# Reading a nanobody interface on an Fe2+ transport protein

The starting design is a nanobody that sits against its target, an Fe2+ transport protein, using CDR2, CDR3 and part of its framework. Every structure and outcome here is computed, and no binding has been measured.

Target sequence: MVVPLLSLLPGERGIVVDLRGGPNFRSRLYAMGLAPGAVVRVLENYPRGPLIVEVGGTRIALGKGMAARVFVRKL

Starting nanobody: QWQLVESGGGLVQAGGSLRLSCTASGFTLSSKTLGWYRQTAGNEREWVALIFNRDFIIYADSVKGRFTISRDNAKNTVYLQMNSLKPEDTAVYYCTASEYGRGGRRGERYWGQGTPVTVSS

Computed backbone of the complex, before any changes:
């Protein structure tokens, strides 16, 4: 099941399958390690504030607007 | 002790509308991320909509412009207004509420038992 990254709760993981945005958006996320095939673990996902994730051992904060365009296959 | 109870499903002709409701008991919805999923027989559940707060809502591409999620915190209820229904929208619809753990504790997801919707051509 492919779901928005924002649907994952703390402790859940997903594999990035799609980044729905323009080239600048995709390049920015690629630089953070959020390319298709990357494994992402959610650390914090409160209703307000950024989504906090771990990718490749690095902790990353994503504004919800950016995170809404990241789609994963939930593990 | 807790429950999410969906209602408002039924049989409707293509082009029609339905409003689904989901009321929580045993906990409050006001601080939670709420959502709707749907499932057809033999398939995995499909994401439909999420509402994080009044100003941040996301929809699956297949329902954008036709479905609207909303919440009424005073009634402890989340809604899904479904307009311009198509036979492809036929499914069992489930509401969800998500609770977050503080300080990195695991989150918890609550599910309702589902309300069936059938859209006839």
């Amino acid at each position: 099941m492919v779901v928005p990254l924002l649907s994952l709760l703390p402790g859940e993981r997903g594999i990035v399958v799609d980044l729905r945005g323009g080239p600048n958006f995709r390049s920015r996320l690629y630089a953070m390690g959020l390319a298709p095939g990357a494994v992402v673990r959610v650390l914090e996902n409160y209703p307000r504030g950024p989504l906090i994730v771990e990718v490749g051992g690095t902790r990353i904060a994503l504004g919800k607007g950016m995170a809404a365009r990241v789609f994963v296959r939930k593990l | 002790q807790w429950q999410l109870v969906e209602s408002g499903g039924g049989l409707v002709q293509a082009g029609g509308s339905l409003r689904l409701s989901c009321t929580a008991s045993g906990f409050t919805l006001s601080s939670k991320t709420l959502g709707w999923y749907r499932q057809t027989a033999g398939n995995e559940r499909e994401w439909v909509a999420l509402i994080f707060n009044r100003d941040f809502i996301i929809y699956a591409d297949s329902v954008k412009g036709r479905f609207t999620i909303s919440r009424d915190n005073a009634k402890n209820t989340v809604y899904l207004q479904m307009n311009s229904l198509k036979p492809e929208d036929t499914a069992v619809y489930y509401c969800t509420a998500s609770e977050y753990g503080r300080g990195g504790r695991r989150g918890e997801r609550y599910w309702g038992q589902g309300t069936p919707v059938t859209v006839s051509s």

Numbering runs sequentially along each chain and follows no antibody scheme. In the binder's framework, Y37 and E44 meet target M1, W47 rests on target P4 and F71, and D61 pairs with target R20. CDR2 gathers around target L6, while CDR3 reaches target L9, P10, E12, Y46 and P47.

## The CDR2 and CDR3 surfaces

Q: Binder F52 rests on target L6, binder S98 on target L9, and the backbone of binder G101 hydrogen-bonds to target Y46. Do F52I, S98T and G101F weaken predicted binding?

A: Yes, greatly. No reliable pose emerges, so contacts cannot show which mutation is responsible.

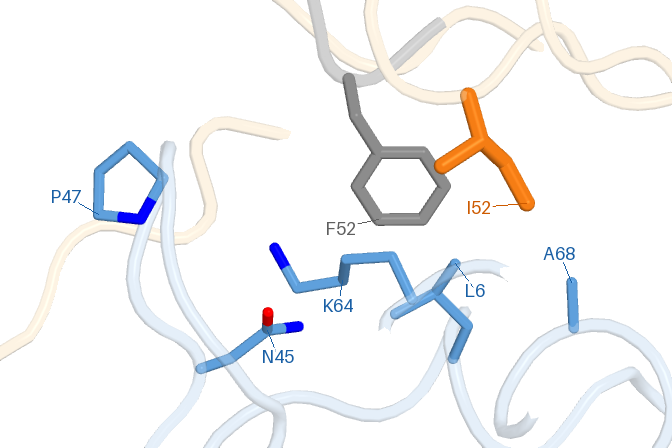
F52I near target L6, P47 and K64, with the old side chain gray, the new one orange and target residues blue. Throughout, dashed lines are the polar contacts of just the one model drawn; the text goes by what most predictions agree on, which may be fewer bonds.

Q: Binder F56 lies against target L6, K64, G65 and A68, while binder R105 and G107 graze target P10. Is the F56L, R105Y, G107N variant predicted to bind less well than the start?

A: Yes, less well. N107 settles against target L9 and P10, but Y105 finds no lasting partner, L56 loses target G65, and binder Y100 loses target Y46. These losses may outweigh the gain.

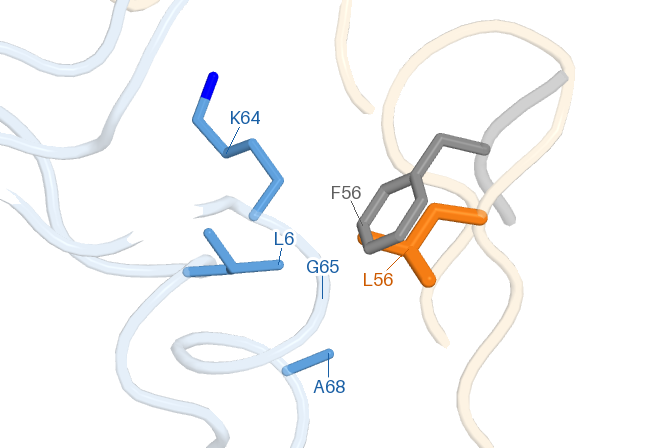
F56L beside target L6, K64, G65 and A68.

Q: Binder R102 brushes target Y46, and binder G107 and E108 brush target L9. True or false: R102L, G107V and E108I would cost the binder some predicted binding.

A: True, much is lost, and the variant has no dependable pose. Adding hydrophobic side chains at light contacts does not guarantee packing.

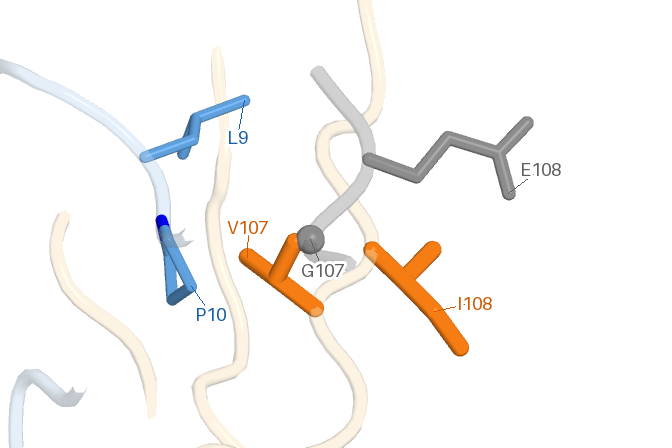
G107V and E108I near target L9 and P10.

Q: Binder Y100 lies on target P10, Y46 and P47, binder F56 covers the patch around target K64, and binder E108 skims target L9. Is predicted binding enhanced by F56W, Y100M and E108M?

A: No, sharply diminished. The placement is too uncertain for contacts to explain why.

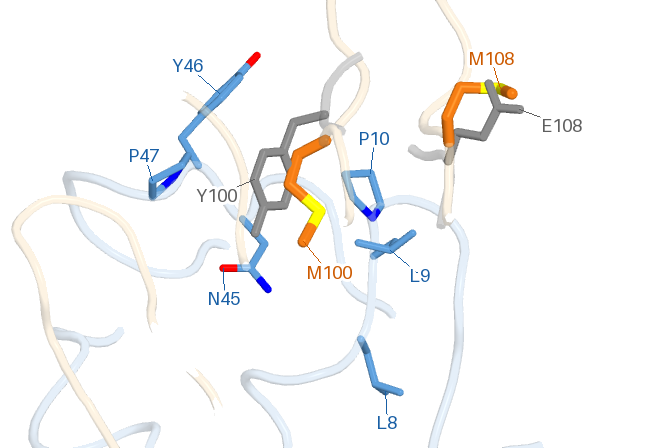
Y100M and E108M, overlaid on the earlier pose, near target L9, P10, Y46 and P47.

## Around the target's N45 to R48 loop

Q: Binder T33 grazes target P47, and binder N53 hydrogen-bonds to that proline's backbone. What happens to binding with T33I and N53A?

A: Binding is predicted to improve, and this becomes the best design so far. A53 rests on target P47, while I33 lightly touches target L9 and N45. Binder G101 now hydrogen-bonds to target N45, and binder R102 leans on target Y46. The nonpolar pair may help this target loop settle against CDR3.

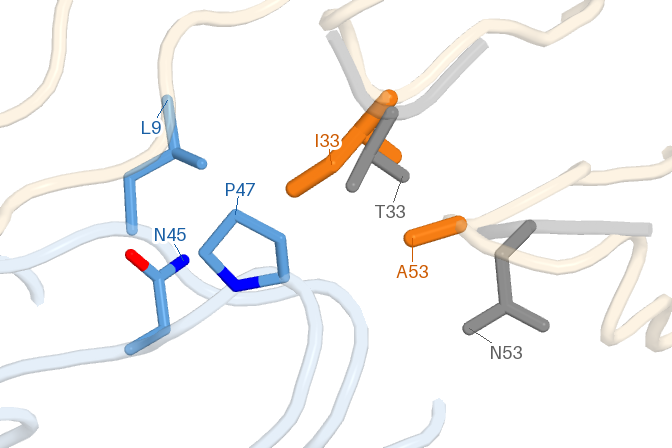
N53A and T33I near target L9, N45 and P47.

Q: With T33I and N53A carried forward, binder G101 and G107 make backbone hydrogen bonds to target N45 and P10, respectively. Binder R109 lies on target L9 and forms a salt bridge with target E12. Would switching to G101W, G107L and R109F improve our hit?

A: No, it is a large predicted setback, with no trustworthy pose. Phenylalanine cannot keep the salt bridge, and bulky replacements for glycine may disturb the backbone contacts.

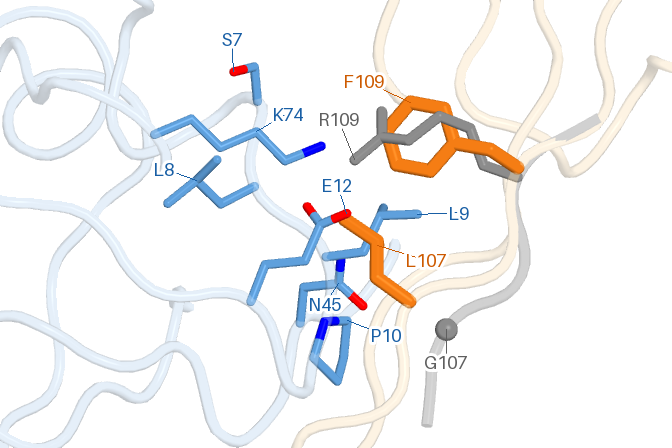
R109F and G107L, overlaid on the earlier pose, near target L9, P10, E12 and K74.

Q: Binder Y100 now spans target N45, Y46 and P47, binder E108 skims target L9, and binder I57 has no steady partner. Do I57T, Y100T and E108R weaken predicted binding?

A: Yes, they do. T57 and R108 add no contact, T100 reaches only target N45, and binder G101 loses its hydrogen bonds there. A looser hold on this loop is a plausible cause.

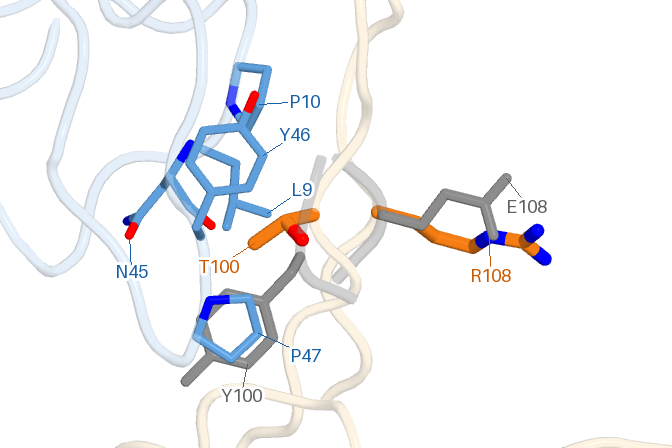
Y100T and E108R near target L9, N45, Y46 and P47.

Q: Binder R54 presses against the like-charged target R48, binder D55 makes no lasting contact, and binder Y100 spans target N45 to P47. Is the R54G, D55G, Y100T variant predicted to bind less well than the best design so far?

A: No, about as well, though it is not kept. T100 again holds only target N45, and G54 just grazes target P47 and R48. Relief of charge repulsion may offset the lost ring.

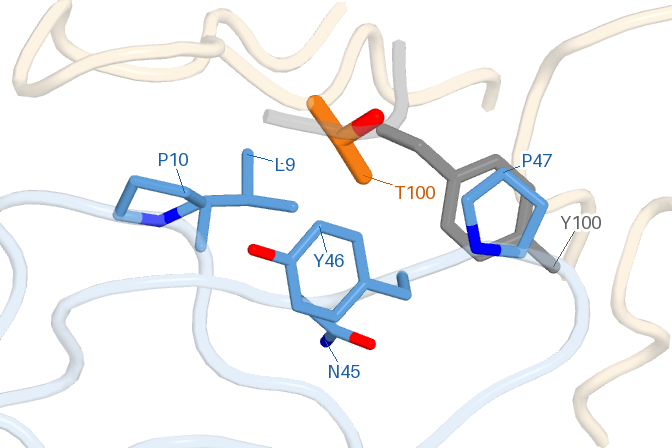
Y100T beside target N45, Y46 and P47.

Q: Binder I58 sits on target P4, and binder G103 brushes target E44 and Y46. True or false: I58T and G103D would cost some predicted binding.

A: True, binding is lost. T58 scarcely reaches target P4, D103 has no stable contact, and binder G107 loses its bond to target P10. Threonine offers less nonpolar surface, and an acid may be unwelcome near target E44.

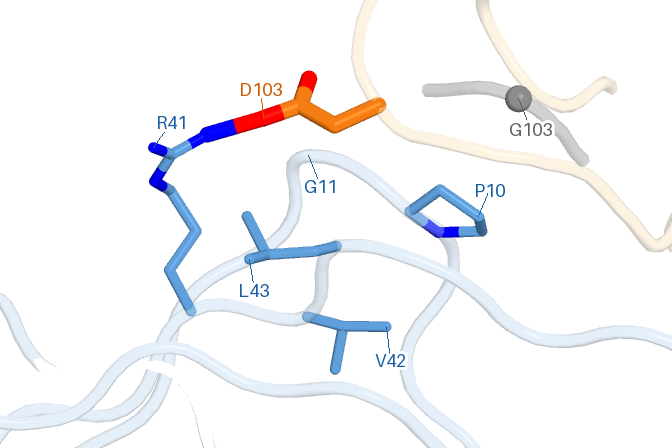
G103D, with the old binder overlaid on the new pose, near target P10, R41 and L43.

Q: Binder R54 touches target R48, and binder G104 skims target L43. Is predicted binding enhanced by R54W and G104Y?

A: No, greatly diminished. W54 lies on target P47 and K64, binder F56 loses that lysine, and Y104 finds no steady partner. Tryptophan removes the repulsion but may crowd its neighbor.

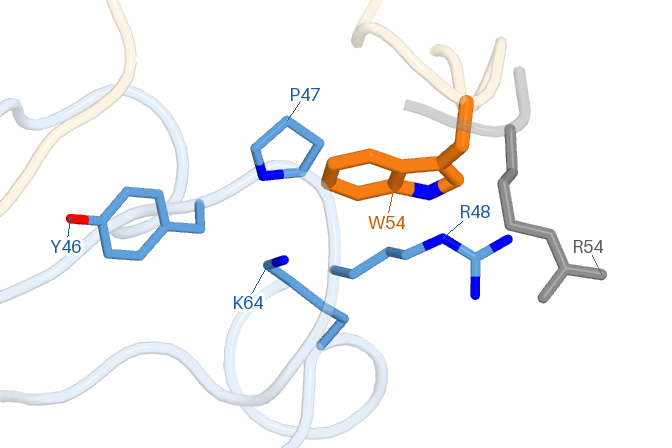
R54W among target Y46, P47, R48 and K64.

Q: Binder Y100 covers target N45 to P47, and binder R109 meets target L9 and E12. What happens to binding with Y100T and R109K?

A: It is predicted to deteriorate. K109 keeps target L9 and bonds to the backbone of target S7, but the salt bridge is gone. T100 misses target P47, and binder G101 loses its bonds to target N45. Positive charge alone may not replace arginine's reach.

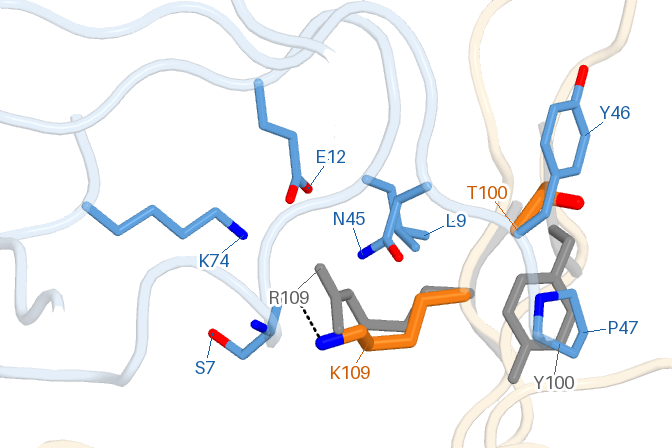
R109K and Y100T near target S7, L9, E12, N45 and Y46.

## The patch around target P4, L6 and K64

Q: Binder F52 rests on target L6, binder I58 on target P4, and binder Y100 on target N45 to P47. Would switching to F52L, I58L and Y100G improve our hit?

A: No, a large setback is predicted. L58 keeps target P4 and adds A68, but L52 and G100 make only glancing contacts. Removing both rings probably sacrifices too much packing.

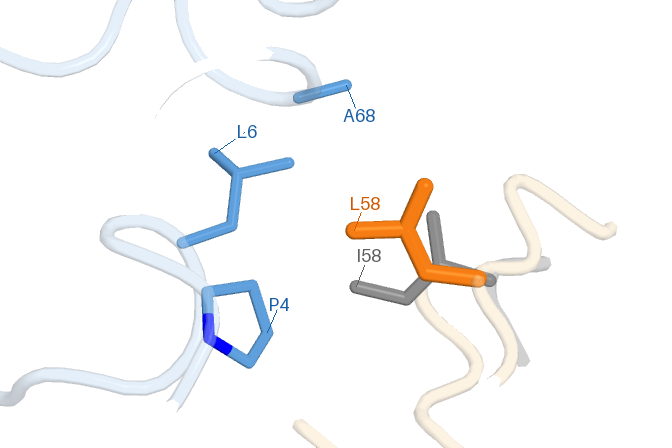
I58L near target P4, L6 and A68.

Q: Binder F56 covers target L6, K64 and A68, and binder R105 grazes target P10. Do F56V and R105K weaken predicted binding?

A: Yes, severely. Neither new residue holds a steady contact. Valine may be too short to reach this patch.

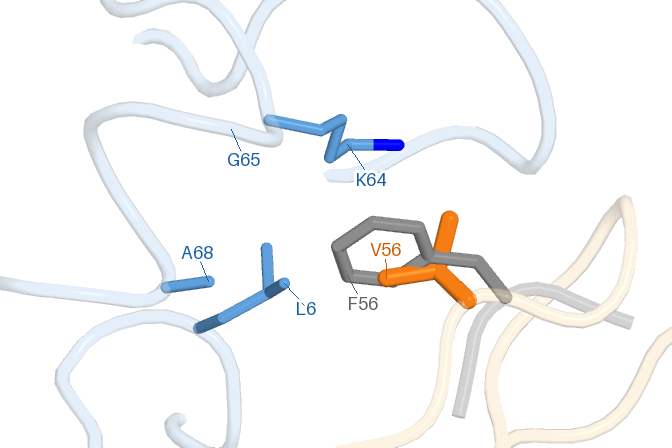
F56V beside target L6, K64, G65 and A68.

Q: Binder S30 has no lasting contact, binder F52 rests on target L6, and binder G101 hydrogen-bonds to target N45. Is the S30I, F52D, G101A variant predicted to bind less well than the best design so far?

A: No, it is predicted to bind better, and all three mutations are carried forward. D52 forms a salt bridge with target K64, and A101 keeps the bonds to target N45 while adding contact with P10. I30 still has no partner. Either the charge pair or the added methyl group could explain the gain.

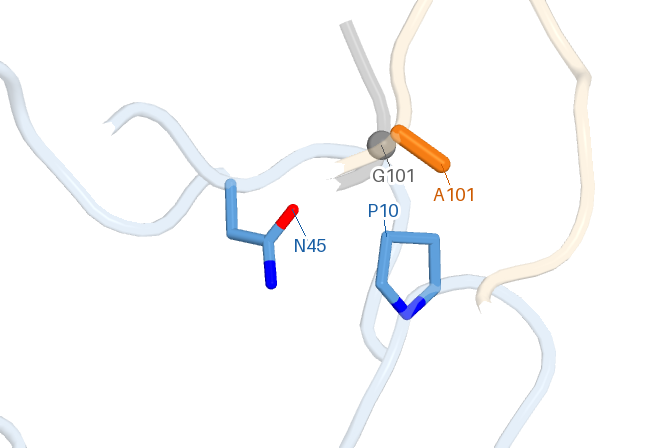
G101A near target P10 and N45.

## CDR3 and the target's S7 to E12 stretch

Q: Binder S31 has no steady partner, binder S98 lies on target L9, and binder Y100 spans target N45 to P47. True or false: S31D, S98N and Y100T would cost some predicted binding.

A: True, a great deal. D31 pairs with target R48, and N98 and T100 bond to the backbones of target S7 and N45, respectively. However, T100 loses target Y46 and P47, binder D52 loses its salt bridge, and binder F56 leaves target L6 and K64. The new polar contacts apparently fail to compensate.

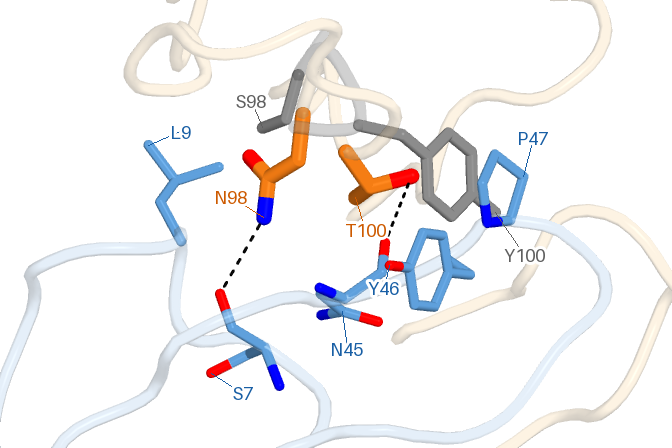
Y100T and S98N near target S7, L9, N45, Y46 and P47.

Q: Binder F56 covers target L6, K64 and A68, binder S98 touches target L9, and binder G107 shares a backbone hydrogen bond with target P10. Is predicted binding enhanced by F56I, S98N and G107P?

A: Yes, enhanced, making this the best design so far. N98 bonds to the backbone of target S7, and P107 rests against target P10. I56 keeps only target K64 and binder D52 loses its salt bridge, but binder L50 gains target L6 and binder I58 gains target F71. Proline may stiffen CDR3 in a useful shape, although no mutation is tested alone.

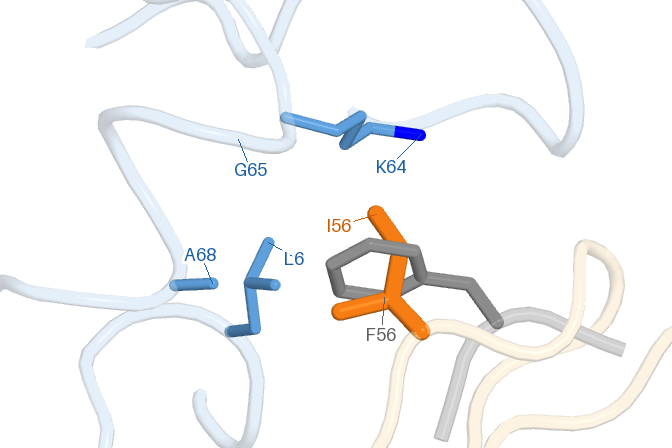
F56I beside target L6, K64, G65 and A68.

Q: In this design, binder Y100 spans target N45 to P47, binder P107 meets target P10, and binder R109 engages target S7, L9 and E12. What happens to binding with Y100T, P107G and R109K?

A: It is expected to deteriorate sharply. G107 and K109 only graze the target, and T100 bonds to target N45 but loses Y46. CDR3 seems to loosen along its length.

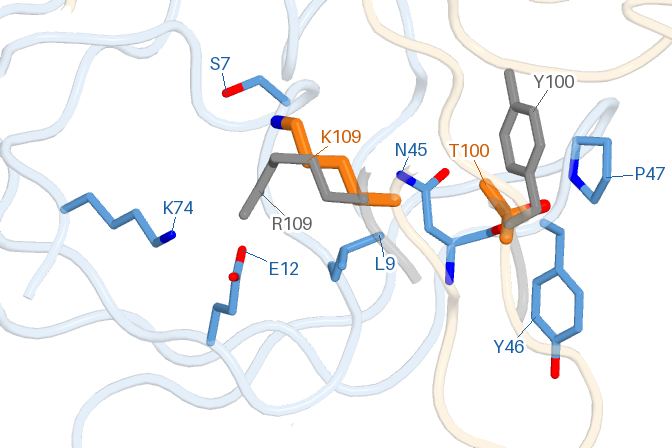
Y100T and R109K near target S7, L9, E12, N45 and P47.

Q: Binder P107 sits on target P10, and binder R109 holds target S7, L9 and E12. Would switching to P107V and R109W improve our hit?

A: No, it is a major predicted setback. There is no reliable pose to inspect, though losing proline's rigidity and arginine's charge could both matter.

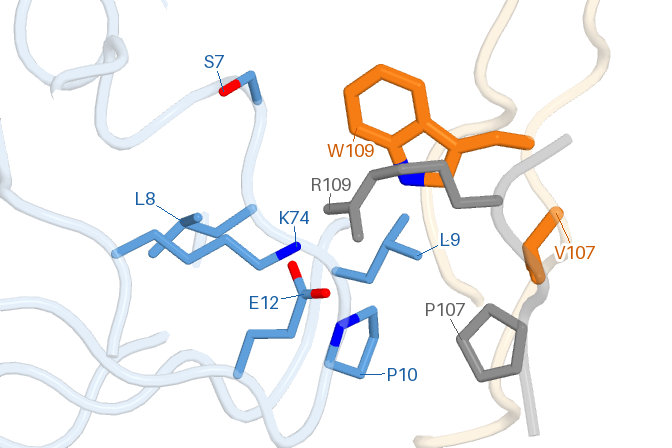
R109W and P107V near target S7, L9, P10 and E12.

Q: Binder Y100 covers target N45 to P47, and binder E108 skims target L9. Do Y100H and E108A weaken predicted binding?

A: Yes, greatly. Both new residues keep the old partners, so their own contacts do not explain it. Binder A101 loses its hold on target N45 and Y46, which may reflect a shift in CDR3.

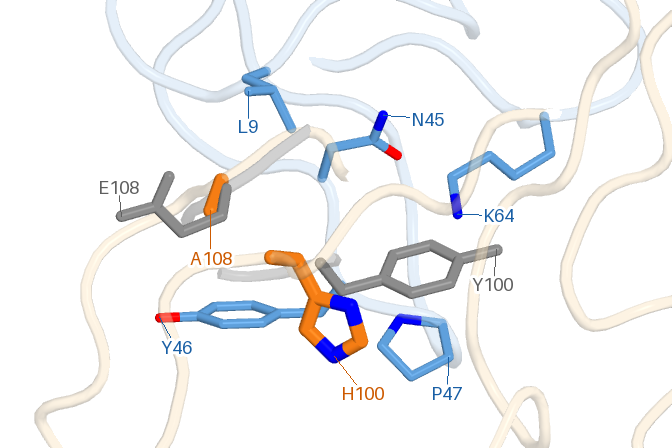
Y100H and E108A near target L9, N45, Y46 and P47.

## The whole interface

The overall best design carries S30I, T33I, F52D, N53A, F56I, S98N, G101A and G107P. Its interface is modelled with confidence, and it is predicted to bind far better than the start.

Final nanobody: QWQLVESGGGLVQAGGSLRLSCTASGFTLISKILGWYRQTAGNEREWVALIDARDIIIYADSVKGRFTISRDNAKNTVYLQMNSLKPEDTAVYYCTANEYARGGRRPERYWGQGTPVTVSS

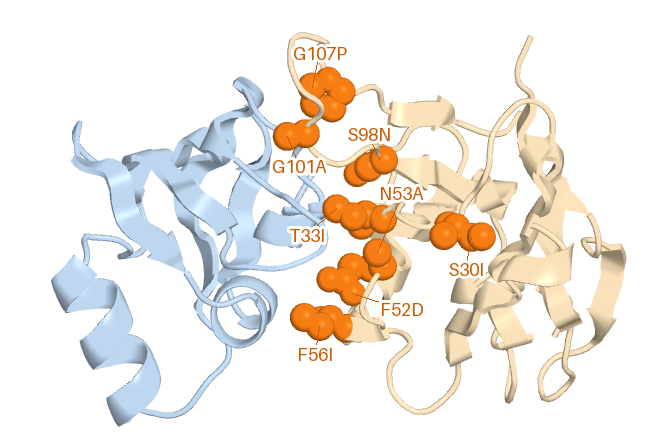
The final complex, with the target pale blue, the binder pale orange and side chains that differ from the start as orange spheres.

The predictions favor a CDR3 that holds two target surfaces at once. On one side, binder Y100 and a small residue at 101 fit target N45 to P47. On the other, binder N98, P107 and R109 supply hydrogen bonds to target S7, packing against target L9 and P10, and a salt bridge to target E12.

Elsewhere, the favored design keeps its framework contacts through Y37, E44, W47 and D61. It places sizable nonpolar side chains at binder 50, 56 and 58, against target P4, L6, K64, A68 and F71. Binder I33 and A53 are favored as a pair, while the salt bridge from binder D52 appears dispensable.

The predictions discourage bulky aromatics at binder 101, valine at 56, threonine at 58 and replacing R109. No variant that replaces binder Y100 improves, and only one breaks even. Because the mutations come in groups, each preference is an inference, but together they favor preserving the close fit of CDR3 over adding hydrophobic bulk at its edges.